Tuning a nanobody against a streptococcal DUF4839 protein

The surface this nanobody covers is a patch of beta strands, bordered by loops and a bit of helix. It mixes acidic side chains, hydrophobic ones and exposed backbone, and it belongs to a DUF4839 domain-containing protein from Streptococcus suis. All structures and outcomes here are computed by a prediction model, and real binding may differ.

Target: MTPDNPDFTYILSNPDEAKAKEFFEKYKGVIVEFDGHVAHVMPHGSYDTRFDYLIEGGDWVDENTSNYFGEPMKFENVNFYDLKLVEDTDSVQLGQNLHIKARITGVAKLGQLIFLEPVELRSR

Starting nanobody: QVQLVESGGGLVQAGGSLRLSCAASGLIFSRYDLGWFRQAPGKEREFVAAISKRGRTFYADSVKGRFTISRDNSKNTQYLQMNSLKPEDTAVYYCAADRMGLVDEEENVDYWGQGTQVTVSS

Residues are numbered sequentially along each chain, without an antibody numbering scheme. Mutations are always in the nanobody. Each step is made on the reference, the highest-ranking design up to that point, and compared with it.

What does R54K/R56K/L102F do? In CDR2, R54 lies against the target's Y68 and hydrogen bonds to the backbone of Y68 and G70. R56 rests on target L12, bonds to the backbone of L12 and G111, and forms a salt bridge with E71. In CDR3, L102 touches target L113.

Prediction: The design ranks worse, and the model cannot place it reliably. Lysine keeps the charge but lacks arginine's broad array of hydrogen bond donors, which may matter here, though the phenylalanine could also be responsible.

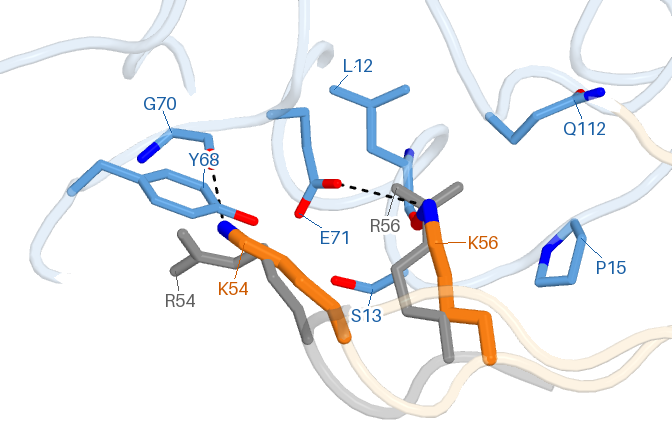
R56K and R54K near target L12, Y68, G70 and E71, with old side chains gray, new ones orange and target residues blue. In every panel, a dashed line is a polar contact in that particular model; the text follows the consensus of the predictions, so the two can differ.

How does I28V fare? In CDR1, I28 only grazes the target's N64.

Prediction: The modelled interface is about as good as before. Valine settles against N64, but so small a change at the rim seems to matter little. The reference stays.

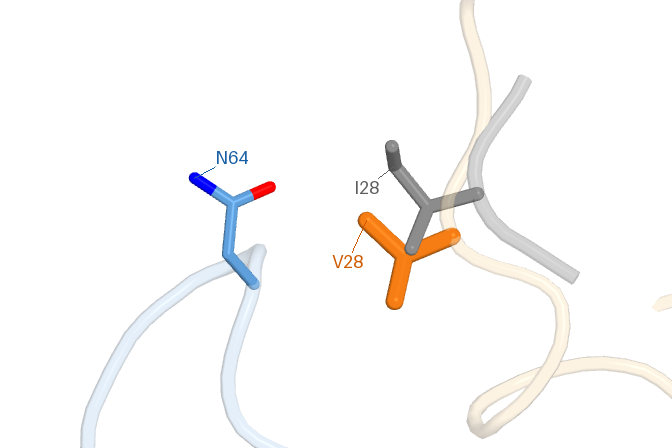
I28V beside target N64.

What about R56S/T57W/D110Y? R56 holds the target's L12, G111 and E71. T57 in CDR2 brushes target P15, and D110 in CDR3 brushes target M42.

Prediction: The modelled interface deteriorates, with no dependable binding position. Serine is too short and has no charge to replace the arginine's salt bridge, but the two new aromatic rings might also be hard to fit.

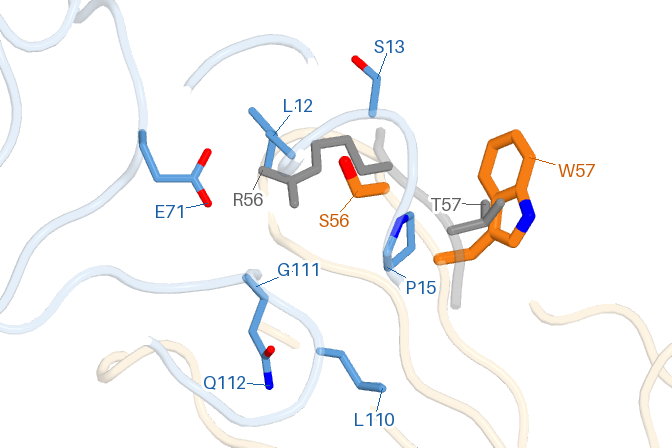
R56S and T57W near target L12, P15, E71 and G111.

What happens with S30Y? This CDR1 serine makes only faint contact with the target's N64 and S66.

Prediction: The modelled interaction gets stronger, and this becomes the reference. Y30 lies along target N64, T65 and S66 and hydrogen bonds to the backbone of E63, N64 and T65. The nanobody's R31 trades its packing against target N64 for W60, and its K53 leaves target Y68. The gain probably comes from tyrosine's fuller engagement of the loop.

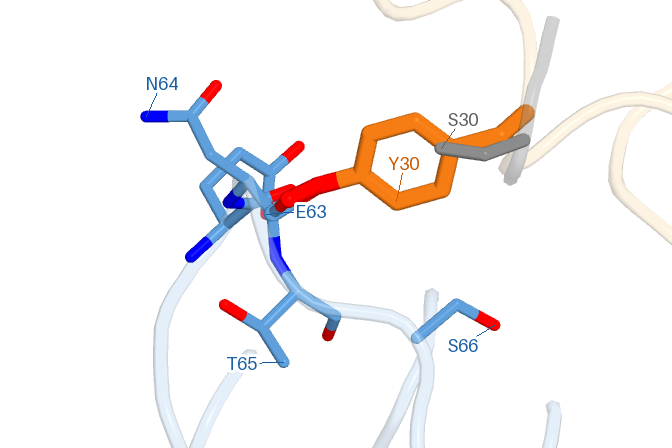
S30Y beside target E63, N64, T65 and S66.

What is the effect of R99Y? In the current reference, this CDR3 arginine leans on the target's H40, hydrogen bonds to it and to the A39 backbone, and pairs with E63.

Prediction: The design ranks far worse, and its position on the target becomes uncertain. A rigid, neutral ring likely cannot reproduce the reach and charge of arginine.

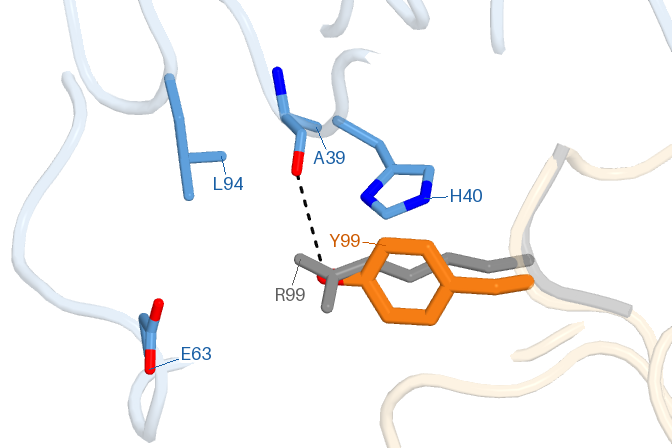
R99Y near target A39, H40 and E63.

How does G101R play out? G101 sits in CDR3, just within reach of the target's Q112 and L113.

Prediction: The modelled interface deteriorates sharply, and no convincing complex emerges. Glycine's sparse contacts do not explain this. Perhaps there is no room for a large side chain, or the loop needs a backbone shape that glycine adopts easily.

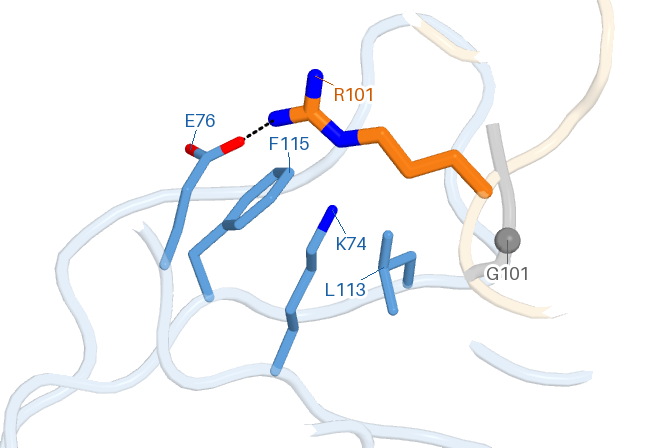
G101R near target K74, E76, L113 and F115.

Where does R54H/F58M/G101S lead? R54 contacts the target's Y68 and the G70 backbone. F58 in CDR2 nestles among target P15, L110 and Q112, while G101 skims Q112 and L113.

Prediction: This combination ranks much worse, with no trustworthy placement. It shortens a hydrogen bond donor, removes an aromatic ring and replaces the glycine again, and the effects cannot be separated.

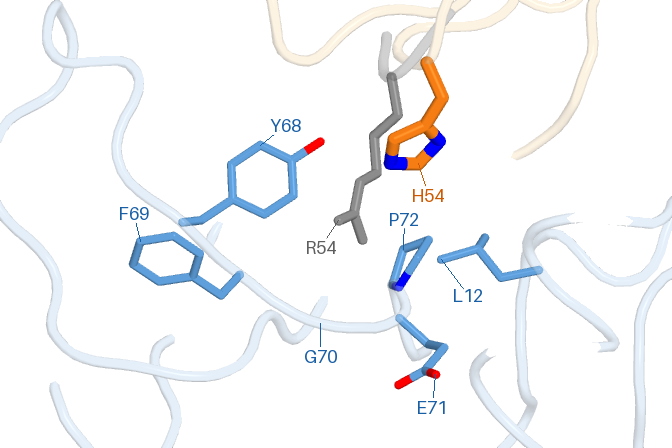
R54H near target Y68, F69, G70 and E71.

What comes of R31H/R56H/R99D? In CDR1, R31 touches the target's W60 and bonds to the backbone of D62, E63 and T65. R56 now bonds to the backbone of target I11, L12 and Q112 and still pairs with E71. R99 engages target A39, H40 and E63.

Prediction: The modelled interaction gets far weaker, and the model finds no clear way to dock the nanobody. Losing so much positive charge against an acidic surface is a plausible cause, particularly with aspartate introduced near target E63. No single mutation can be blamed.

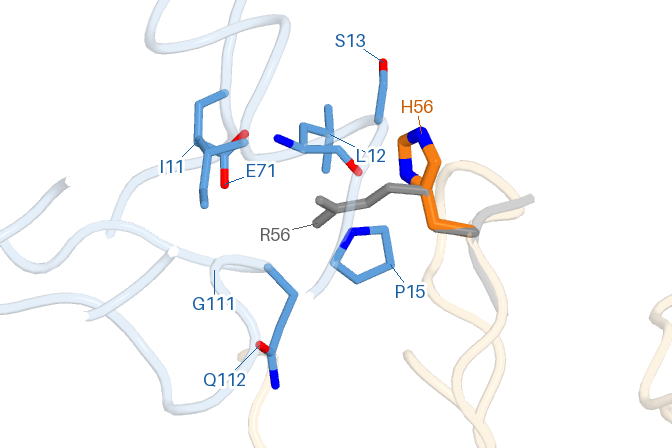
R56H near target I11, L12, E71 and Q112.

What does L102Q change? The leucine makes hydrophobic contact with the target's L113 and F115.

Prediction: The modelled interface improves, and Q102 is carried forward. Glutamine keeps both contacts and adds a hydrogen bond to target K74. The nanobody's M100 backbone also bonds to K74, and its K53 gains a salt bridge with target E56. Glutamine probably suits this border between greasy and charged surface because its stem can pack while its amide bonds.

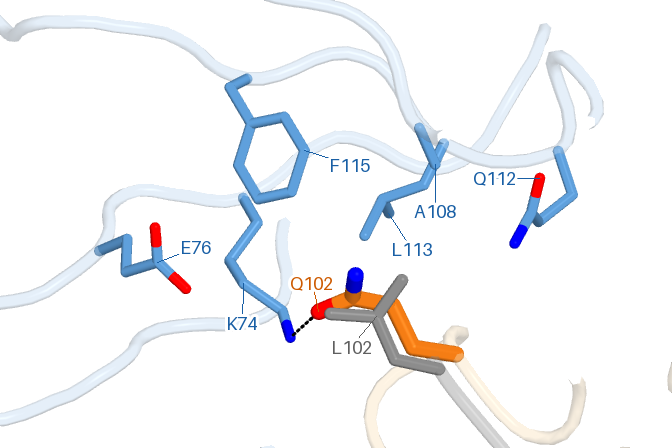
L102Q near target K74, L113 and F115.

How does R99H compare? The arginine still contacts the target's H40, the A39 backbone and E63.

Prediction: It ranks worse. Histidine keeps the packing and hydrogen bond with H40, but loses the A39 bond and the E63 salt bridge. Together with the tyrosine result, this suggests that the site prefers a long, positive side chain.

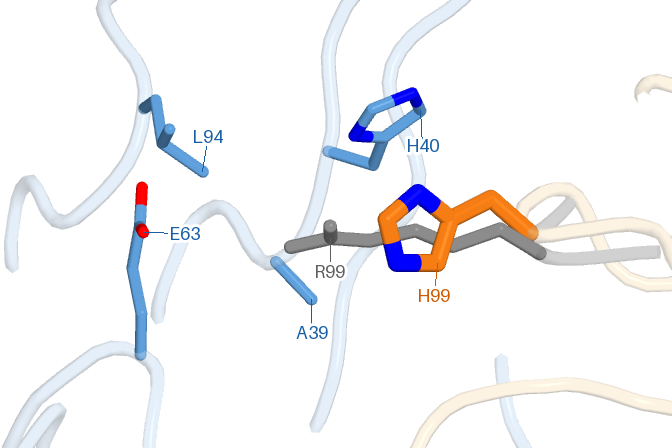
R99H near target A39, H40 and E63.

What does I28V do in this background? I28 now rests against the target's E63.

Prediction: The ranking is essentially unchanged. Valine makes the same contact, so isoleucine's extra carbon appears to add little. The reference keeps I28.

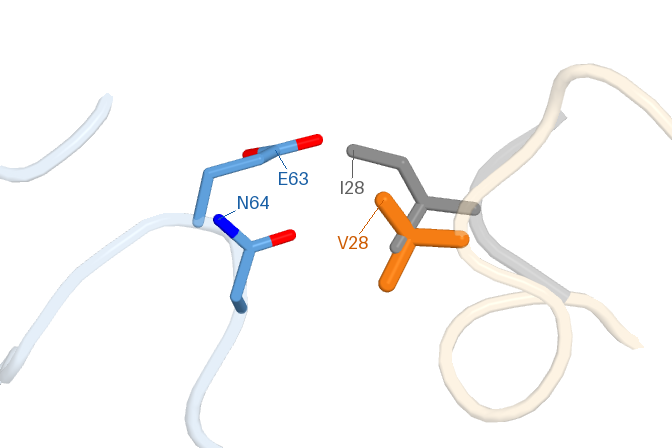
I28V beside target E63 and N64.

What follows from N108K? This CDR3 asparagine has no consistent contact with the target.

Prediction: The modelled interaction holds about level, and the mutation is not kept. The lysine forms a salt bridge with target E76 but also approaches the positive target K74, so attraction and repulsion may cancel.

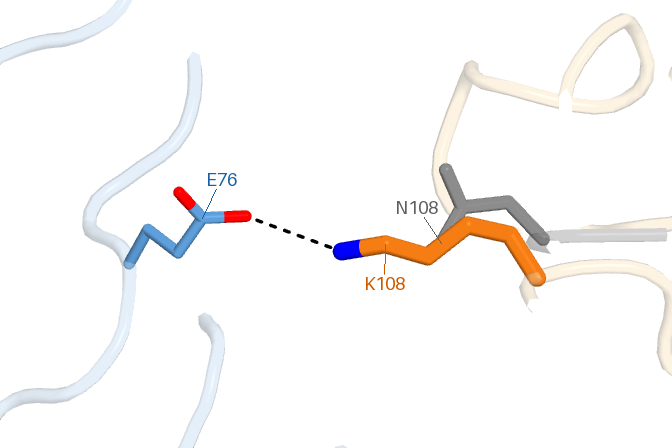
N108K near target E76.

And F58Y? The phenylalanine ring sits against the target's P15, L110 and Q112.

Prediction: There is no appreciable change in rank, and F58 stays. Tyrosine touches the same residues, which suggests that the ring does the work and the hydroxyl is merely tolerated.

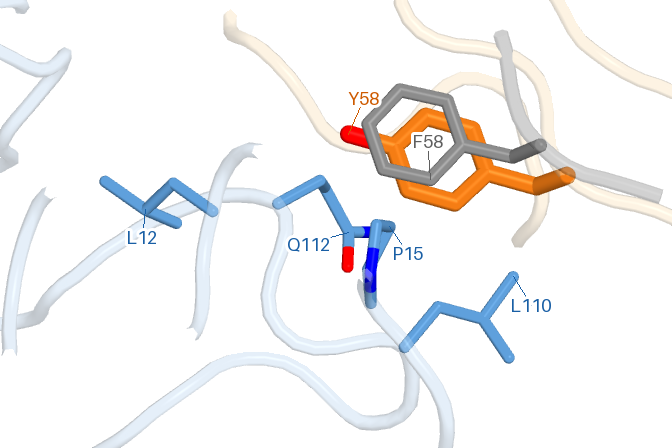
F58Y among target L12, P15, L110 and Q112.

What happens when CDR1 takes I28V/Y30S/R31G? I28 touches the target's E63. Y30 lies along target N64 to S66 and bonds to the loop's backbone. R31 contacts target W60 and E63 and bonds to the backbone of D62, E63 and T65.

Prediction: The modelled interface improves, and all three mutations enter the reference. V28 meets target N64, S30 bonds to the N64 backbone, and G31 only skims E63 and N64. In CDR2, R54 gains contact with target S66 and a bond to the Y68 backbone, and R56 gains one to the I11 backbone. R99 loses its hydrogen bonds to target A39 and H40.

A slimmer CDR1 may let CDR2 seat better, although no mutation can be credited alone. Tyrosine at position 30 helped alongside R31, so its value may depend on its neighbours.

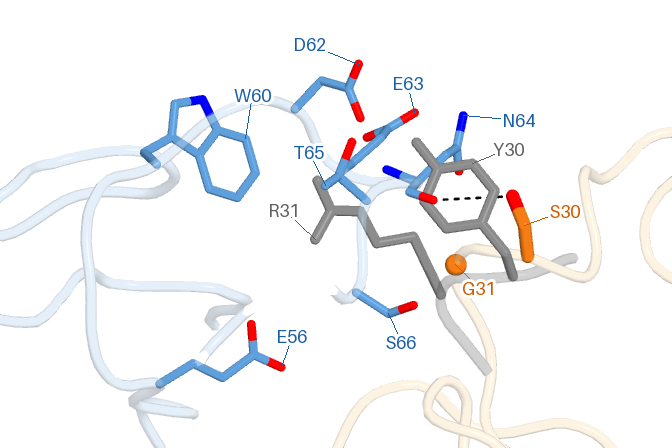
R31G and Y30S near target W60, D62, E63, N64, T65 and S66.

How does F58Y behave with the new CDR1? F58 still contacts the target's P15, L110 and Q112.

Prediction: The design ranks about the same, so the reference stands. Tyrosine preserves the ring's contacts, while the nanobody's R56 loses its bonds to the backbone of target I11 and G111. Either ring seems to serve.

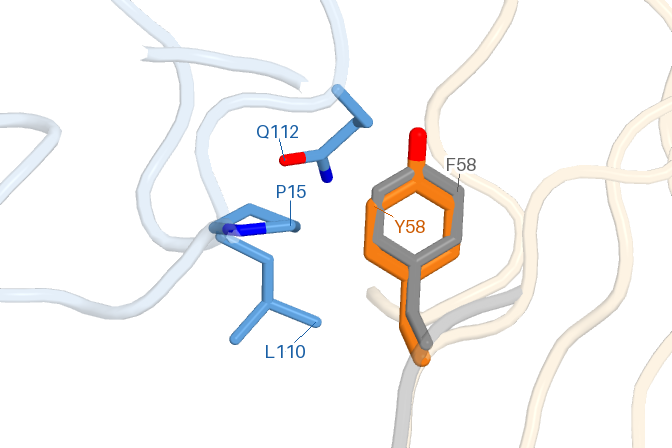
F58Y among target P15, L110 and Q112.

What is the result of S30T? The serine hydrogen bonds to the backbone of the target's N64.

Prediction: The modelled interaction gets weaker. Threonine loses that bond and only brushes target N64 and S66. The nanobody's R54 leaves target S66, and R56 loses its bonds to the I11 and G111 backbone. Since tyrosine fitted here in an earlier background, size alone is an unlikely explanation. Branching close to the backbone may disturb how the loop sits.

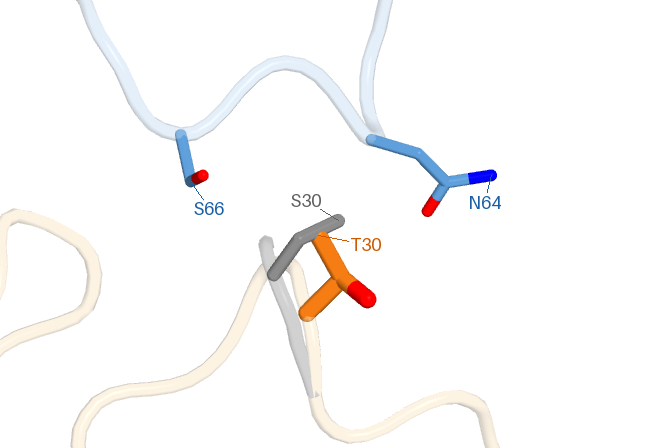
S30T beside target N64 and S66.

The best design overall comes from step 14. It differs from the start by I28V/R31G/L102Q, with position 30 back at serine. It ranks far better than the starting nanobody, although its predicted interface is only moderately confident.

Final nanobody: QVQLVESGGGLVQAGGSLRLSCAASGLVFSGYDLGWFRQAPGKEREFVAAISKRGRTFYADSVKGRFTISRDNSKNTQYLQMNSLKPEDTAVYYCAADRMGQVDEEENVDYWGQGTQVTVSS

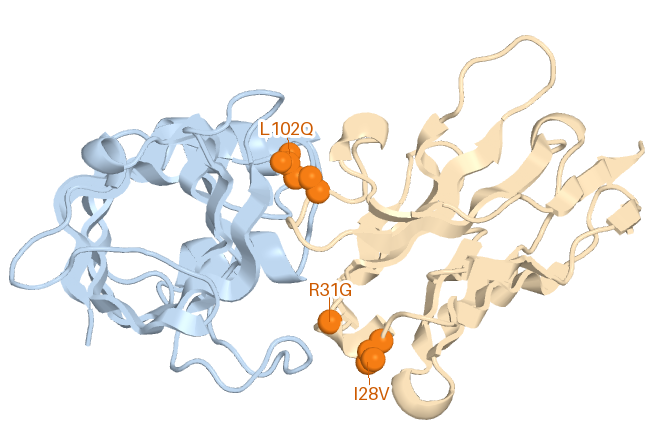
The whole final complex, with the target pale blue, the nanobody pale orange and side chains that differ from the start as orange spheres.

So what does this target want? In CDR2, the predictions favor positive side chains that also donate hydrogen bonds: K53 facing target E56, R54 along target Y68 and G70, and R56 reaching target E71 and the nearby backbone. The arginines were only replaced in combinations, so their individual importance is inferred. Position 58 suits an aromatic ring, phenylalanine or tyrosine, against target P15, L110 and Q112. The nanobody's F47 and D104 also contact target L110, but were never varied.

In CDR3, the predictions favor arginine at 99 beside target H40 and E63, glycine at 101, and glutamine at 102 between target K74 and L113. The nanobody's M100, also never varied, spreads over the target's strands around M42 and L54. In CDR1, the small V28, S30 and G31 do best as a set beside target N64.

The predictions argue against replacing R99 with a ring, putting a large side chain at 101, using threonine at 30 in the slimmed loop, or removing several arginines at once. A new salt bridge is also unlikely to help when it brings a like charge close, as lysine at 108 does with target K74.